A tryptophan, set on a strand just ahead of a glycine and a proline, was the landmark of this site on a bacterial PPM-type phosphatase domain-containing protein. Every structure and outcome here was computed, and none was tested at the bench.

The target: MSLSERSYNTQIYRPKPEIHHESDGQLTVIATPWGPRAAAKKASQVIVDQFLSSREDRESTSPFARLTCLSSFANDLRASVYLANDTLYNEDNKSEYSAGVELLAIAKVENEVTLVQSGHPMVLLQRADQPLCLLGSQVDFAAQFSTHKKPMPPLPGQLLGLSSTSNLFIHSLRYQPGDKLILVSQSFLPGSLFSLKSDQFNLDDMANHLIQTQPDHPFWLGLLEY

The starting minibinder, 84 residues long: GKTYTTETEVEVLPTDDPDERLVIIRLRIKENDSGEVKEVTVPLRFPADEVRSESKKAILTLLQYYIQGDDPDADASGIKVKKD

Predicted complex (target, then binder):
Amino acid sequence: MSLSERSYNTQIYRPKPEIHHESDGQLTVIATPWGPRAAAKKASQVIVDQFLSSREDRESTSPFARLTCLSSFANDLRASVYLANDTLYNEDNKSEYSAGVELLAIAKVENEVTLVQSGHPMVLLQRADQPLCLLGSQVDFAAQFSTHKKPMPPLPGQLLGLSSTSNLFIHSLRYQPGDKLILVSQSFLPGSLFSLKSDQFNLDDMANHLIQTQPDHPFWLGLLEY
Amino acid sequence: GKTYTTETEVEVLPTDDPDERLVIIRLRIKENDSGEVKEVTVPLRFPADEVRSESKKAILTLLQYYIQGDDPDADASGIKVKKD
């Protein structure tokens, strides 16, 4: 499993994420700081430690309810992200709001891939002989006022740590050989990617296409391959 | 590094939809050493019962955007928004 990435910056600032990628490829955490980078690093570390601990100790319990529609490891990942939310809420944001984190956690166990998400990056599935598929939805308030002529500042609608509860997006899929997960942080759906041909879903071609079609919009682009 | 003085104003107006509000956020951001001032006005639409919480999240994000956009390596730990 490999993760590659590319940033494109304009006069419109977009923070780069903190990235955790396990050496054997079972867990990837993309944490984008809105505030001190230390909060994103903390959230990522809490998720990594809790998820790996839960995998080793099946007798451990969690204060977070488990969902019968999710596999055991998907529930473990979900609980790990809730723990990170609680940690930020009770520590960094105890007295005043100081840090928000957009969070994507991806785990793969055997042929099952689970995403747990609050905010960007958006996740797109590229599968052979199928249209590009957006997994889940994202809210960025910049979309209310943006035209293609004048981009607005990013205004993420989902931030970890700012509420005692969080509405996490959770999606599980069965991996097929050759699948690619395309990770995109920007305020709008990357509609121009949907016109690419299957041999163009590599980091350079995707990044160049985005720059050519939306030169004023900053982005972060990740490509995850199993 | 650089320090900033910020002032925020929030104006809440009705829309055609009674379950919605138009929220106008006005920021004034002064870089203290240079005296340079940036003034920003952002109109947003929120559900009527979420105006207070969503406005505070938007203010936090906008302040961090304009301060960290000026100096991406700036320590944002001084940017704080009251929870109420």

The binder's helix lay across the target's Trp34 and neighboring loops, its third strand met the target's Phe141 and Phe145, and its tail ran alongside the target's Tyr97.

The first trial was L60Q+Q68L, both in the helix. Leu60 had rested against the target's Ser98 and Leu162, and Gln68 against its Tyr13. The model expected binding to fall, and the start was kept. No reliable pose emerged, though a polar amide may have replaced leucine poorly beside the target's Leu162.

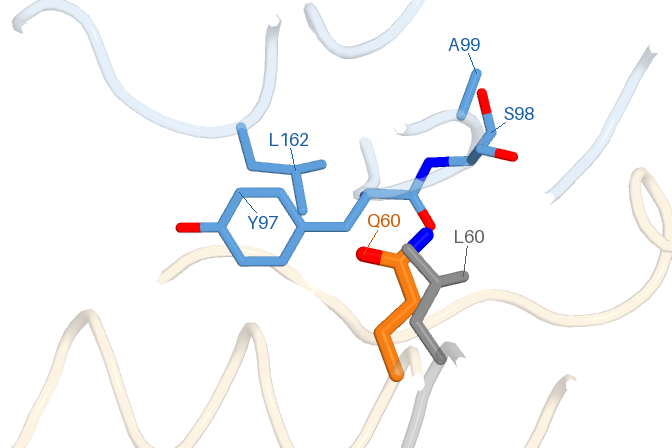
L60Q near the target's Ser98 and Leu162, with the old side chain gray, the new one orange and target residues blue. Throughout, dashed lines are the polar contacts of just the one model drawn; the text counts only contacts that most of the models share.

In Q64E+I79E, helix residue Gln64 had hydrogen-bonded to the backbone of the target's Trp34 and Gly35, while loop residue Ile79 had grazed its Tyr97 and Ser98. The pair made the binder less potent in the prediction and was dropped. The complex was uncertain, but glutamate lacks glutamine's side-chain hydrogen-bond donor, which may have mattered.

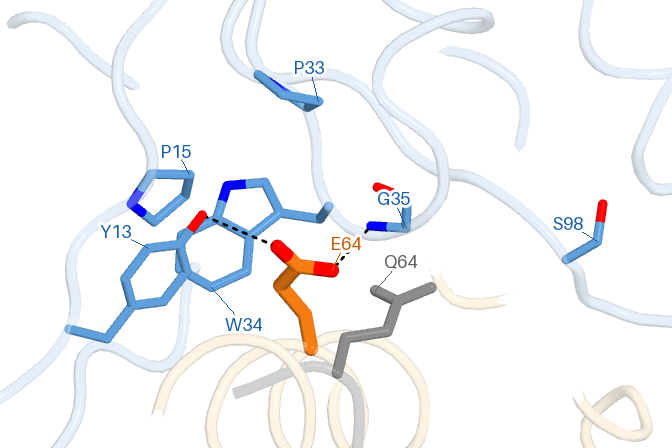
Q64E beside the target's Trp34 and Gly35.

V42M+G69W enlarged strand residue Val42, which had brushed the target's Met152, and helix residue Gly69, which had brushed its Tyr13. My read of the prediction was a probable loss in affinity, so neither stayed. Without a trustworthy pose, crowding was only a guess.

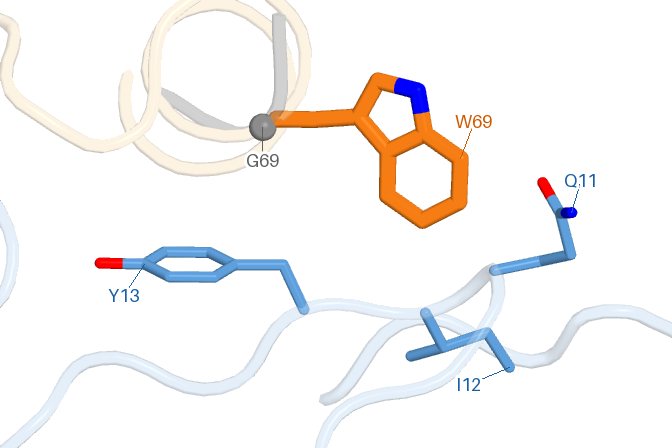
G69W near the target's Gln11, Ile12 and Tyr13.

Next came Y65M+I79S. Helix residue Tyr65 had nestled among the target's Ile12, Tyr13, Pro153 and Pro154, whereas Ile79 was peripheral. Binding was expected to weaken, leaving the start in place. The model could not dock this variant confidently; perhaps methionine covered the prolines less well than a ring.

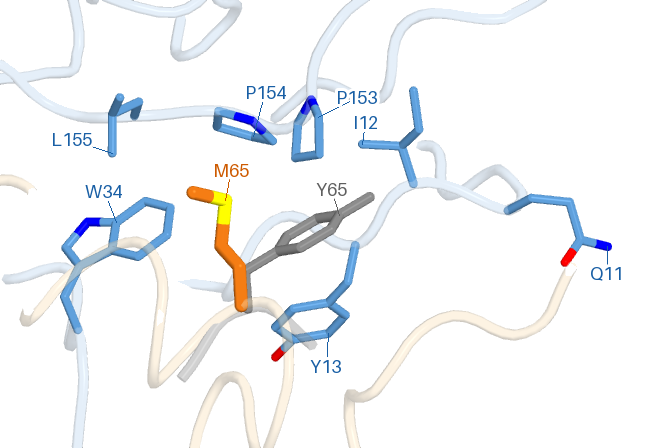
Y65M among the target's Ile12, Tyr13, Pro153 and Pro154.

K56R+L60Y changed two helix residues, Lys56 against the target's Tyr97 and Leu60 against its Ser98 and Leu162. The binder came out more potent in the model and became the best design so far. Arg56 kept the Tyr97 contact. Tyr60 lay against the target's Tyr97, Ser98, Ala99 and Leu159 and hydrogen-bonded to the backbone of its Trp34, Ser98, Ala99 and Gly100. The binder's Lys57 also gained a hydrogen bond to the target's Ser163. A greasy ring with a polar tip plausibly suited this spot, although neither replacement was tried alone.

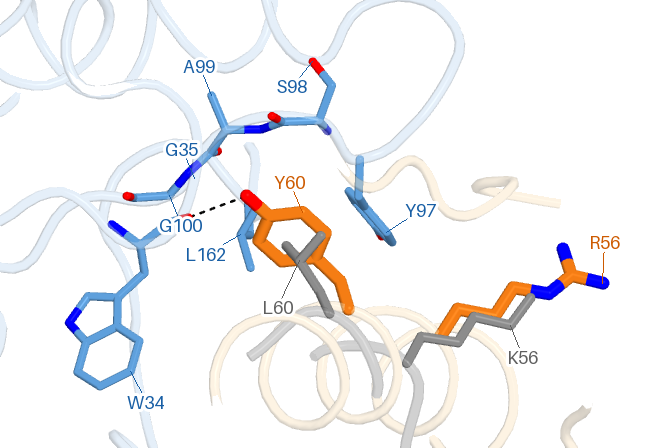
L60Y and K56R with the target's Trp34 and Tyr97 through Gly100.

In P43T+G69K, strand residue Pro43 had leaned on the target's Phe145, and Gly69 had no lasting contact. I read this as a likely drop in predicted affinity, and it was set aside. Lys69 reached the target's Tyr13, but Thr43 only skimmed Phe145, so lost nonpolar packing may have outweighed the new contact.

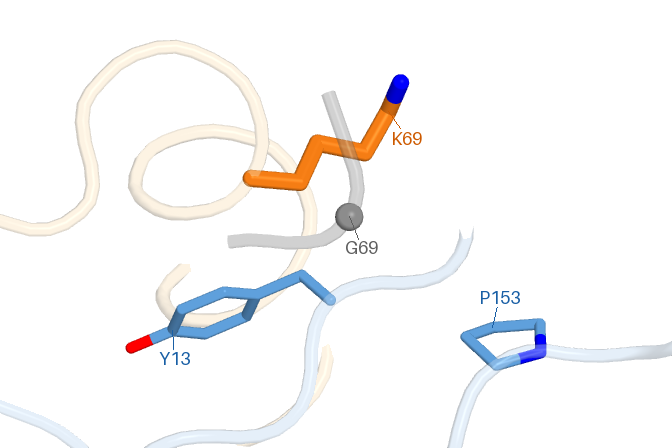
G69K near the target's Tyr13 and Pro153.

T61Y+V81M involved helix residue Thr61, against the target's Leu155, Pro156 and Leu159, and tail residue Val81, which touched its Tyr97 and paired with that residue's backbone. The model expected binding to fall sharply, and both were discarded. No convincing pose remained; either larger side chain might have overfilled its space.

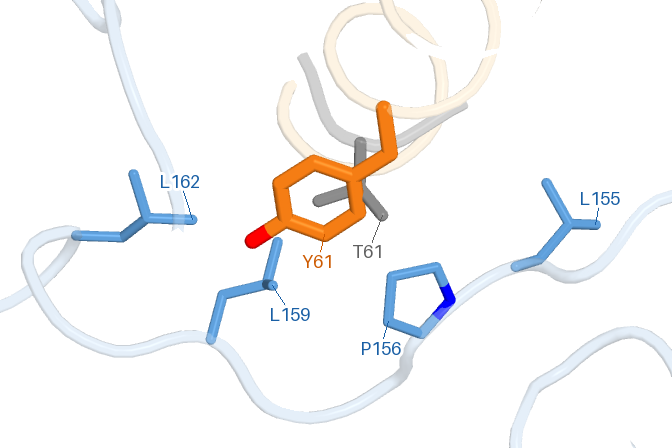
T61Y facing the target's Leu155, Pro156, Leu159 and Leu162.

Y60L+T61I replaced Tyr60, with its bonds to the target's backbone, and Thr61, beside the target's Pro156. Predicted potency declined, so the pair was not kept. Ile61 retained threonine's neighbors and added the target's Trp34. Leu60 still packed but made none of those hydrogen bonds, and the binder's Lys57 lost the target's Ser163. The missing hydroxyl seemed the likelier cause.

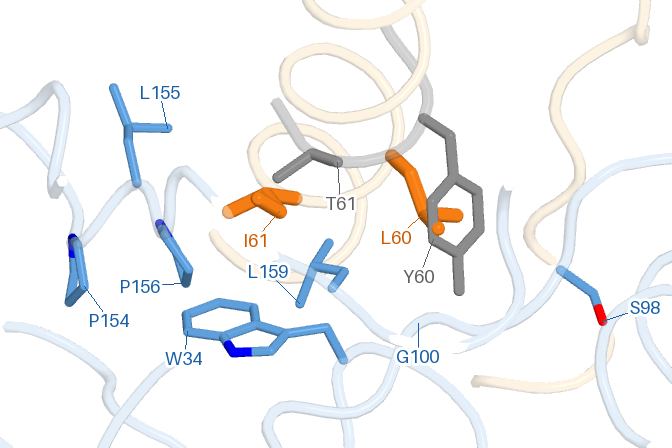
Y60L and T61I with the target's Trp34, Ser98, Pro156 and Leu159.

Y60K+L62A took the same tyrosine from beside the target's Ser98 and shortened helix residue Leu62, which had touched its Leu155. My read was a probable large loss in computed affinity, and neither was retained. The pose was unresolved, but burying a charge and removing nonpolar surface could both have been costly.

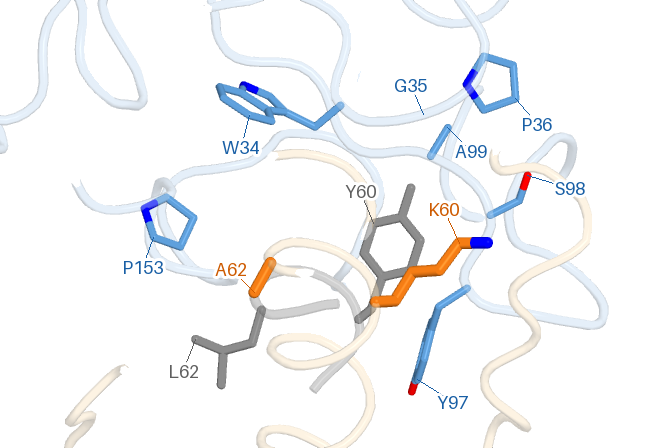
Y60K and L62A with the target's Trp34, Tyr97, Ser98 and Pro153.

In L44N+Q64E, strand residue Leu44 had contacted the target's Phe141, and Gln64 its Trp34 and Gly35. Binding was expected to drop steeply, and the pair was abandoned. There was no dependable pose to inspect. Both replacements increased polarity beside aromatic rings, a possible explanation.

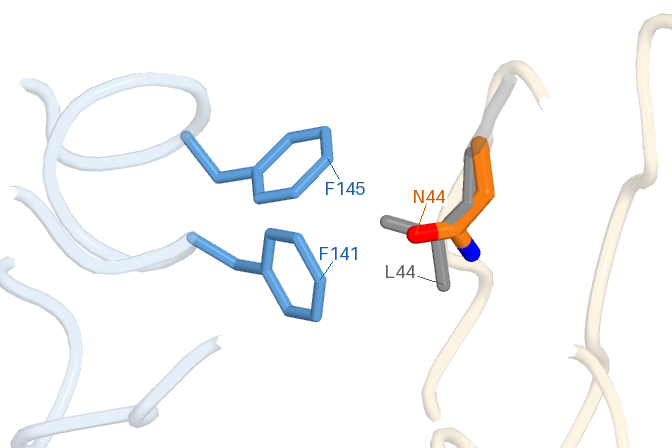
L44N, laid onto the earlier design's pose, near the target's Phe141 and Phe145.

T61I+D70S changed Thr61, against the target's Leu155, Pro156 and Leu159, and helix residue Asp70, which had no steady partner. This rendered the binder far more potent in the prediction, making it the best design so far. Ile61 fitted against the target's Pro156, Gln158, Leu159 and Leu162, and Ser70 grazed its Met152. The binder's Gln64 and Gln68 gained hydrogen bonds to the target's Gly35 backbone, while Tyr60 lost the one to Gly100. Isoleucine probably suited the leucine-rich patch, this time with Tyr60 present, but removing the aspartate could also have helped.

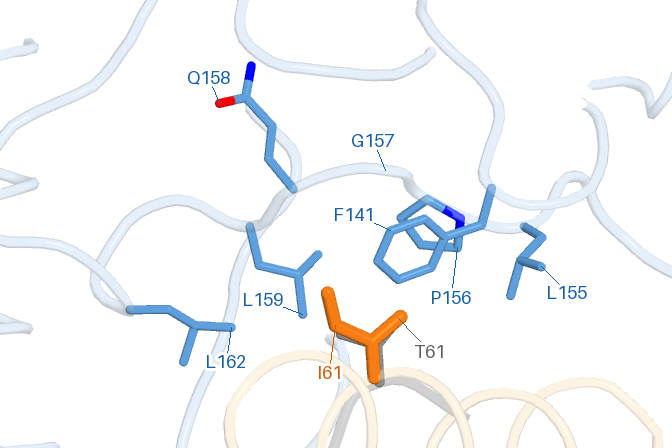
T61I against the target's Pro156, Gln158, Leu159 and Leu162.

For L44R+K83F, Leu44 now sat against the target's Phe145, and tail residue Lys83 lay along its Ser95 through Tyr97, hydrogen-bonding to its Asn93 backbone. I took the prediction as a probable major loss of affinity, and neither stayed. Arg44 formed a salt bridge with the target's Asp140, but it and the binder's Val42 and Pro43 left Phe145. Phe83 kept the packing without the hydrogen bond. The salt bridge apparently could not cover those losses.

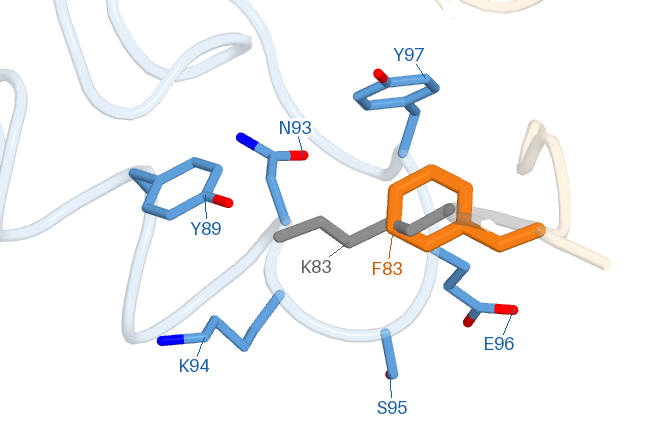
K83F alongside the target's Asn93 through Tyr97.

V42L+Y65W enlarged Val42, on the target's Phe145, and Tyr65, which touched its Trp34, His148 and Met152 through Leu155 and bonded to its Pro153 backbone. The model expected binding to hold, so the best design so far stood. Leu42 stayed on Phe145, and Trp65 kept the hydrogen bond and much of the packing, suggesting these were workable substitutes.

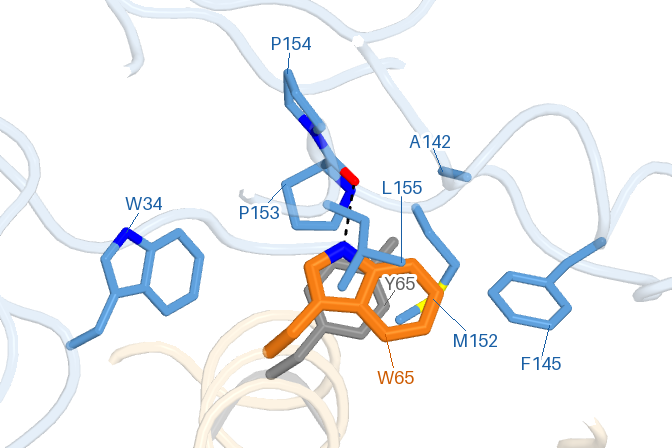
Y65W among the target's Trp34, Phe145, Met152, Pro153 and Leu155.

In R45A+R56F, strand residue Arg45 had no persistent contact, and Arg56 lay against the target's Tyr97. The modelled binder was less potent and was passed over. Ala45 remained unengaged and Phe56 still met Tyr97. Elsewhere one hydrogen bond was traded for another, so the contacts did not explain the decline.

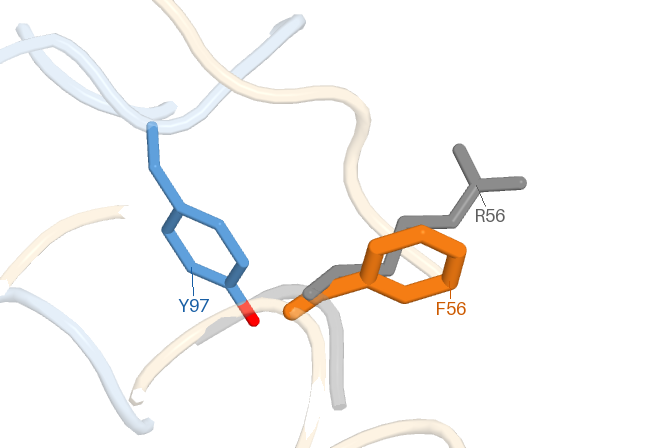
R56F beside the target's Tyr97.

K57Y+P72H replaced Lys57, which touched the target's Tyr97 and Leu162 and bonded to its Ser163, and loop residue Pro72, which grazed its Ile12. My read was probably a heavy loss in predicted affinity, and both were dropped. No credible pose was found; losing lysine's flexible reach or proline's rigidity might have been responsible.

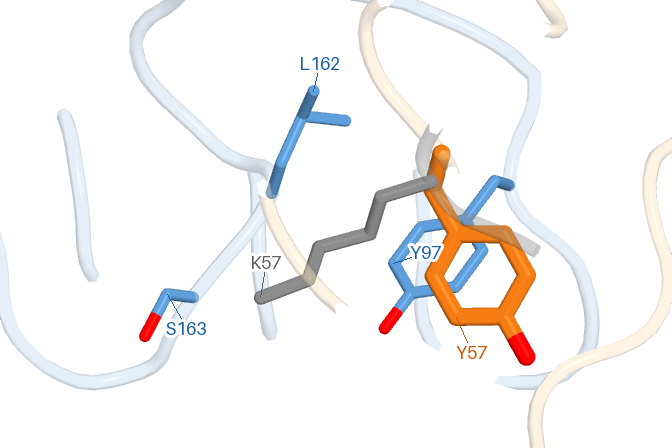
K57Y near the target's Tyr97, Leu162 and Ser163.

A76V+G78H altered two loop residues, Ala76, just within reach of the target's Gly35, and Gly78, with no stable contact. The model expected binding to rise, and both were kept. Val76 settled against Gly35, while His78 found no steady partner. The binder's Gly69 gained a backbone bond with the target's Tyr13, though Gln64 and Gln68 lost theirs to Gly35. Snugger packing may have helped, but the contacts were a mixed guide.

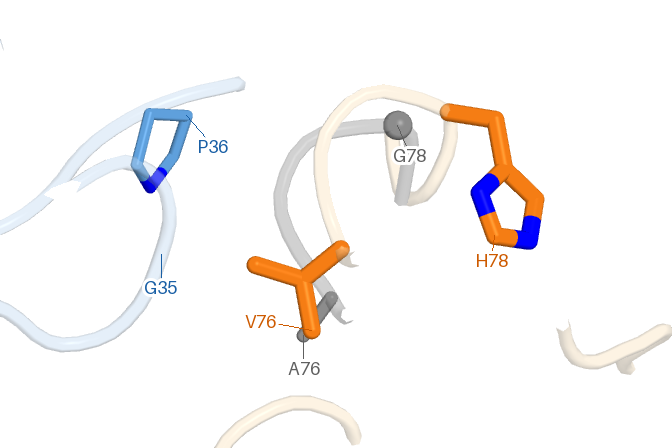
A76V and G78H near the target's Gly35 and Pro36.

That design was the overall best. It carried K56R+L60Y+T61I+D70S+A76V+G78H and was predicted to bind far better than the start, with a confidently modelled interface.

Its sequence: GKTYTTETEVEVLPTDDPDERLVIIRLRIKENDSGEVKEVTVPLRFPADEVRSESRKAIYILLQYYIQGSDPDADVSHIKVKKD

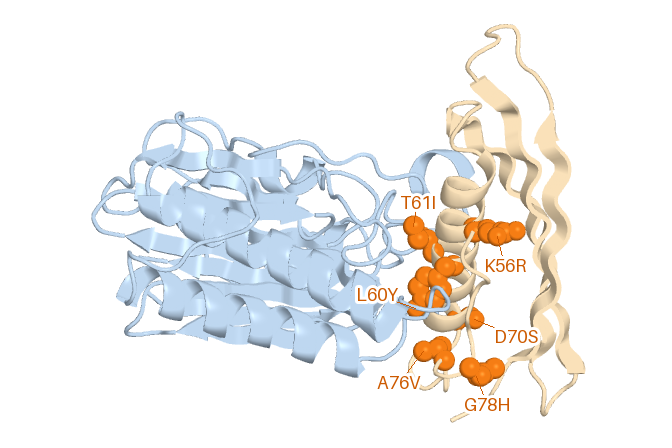
The final complex, with the target pale blue, the binder pale orange and side chains that differ from the start as orange spheres.

Since all replacements came in pairs, individual preferences remained inferences. On the binder's helix, the predictions favored tyrosine at 60 to bond with the target's backbone around Ser98, isoleucine at 61 for its Pro156 and nearby leucines, and a hydrogen-bonding aromatic at 65 by its Pro153. They also favored arginine at 56 and lysine at 57 along the target's Tyr97, leucine at 62, and neutral glutamine at 64 beside its Trp34. Beyond the helix, they favored aliphatic residues at 42 and 44 for the target's Phe145, valines at 76 and 81, and lysine at 83 to reach its Asn93 backbone. The predictions argued against glutamate at 64, polar or charged residues at 44, giving up Tyr60, and large side chains at 69, as well as aromatic rings at 57 or 61.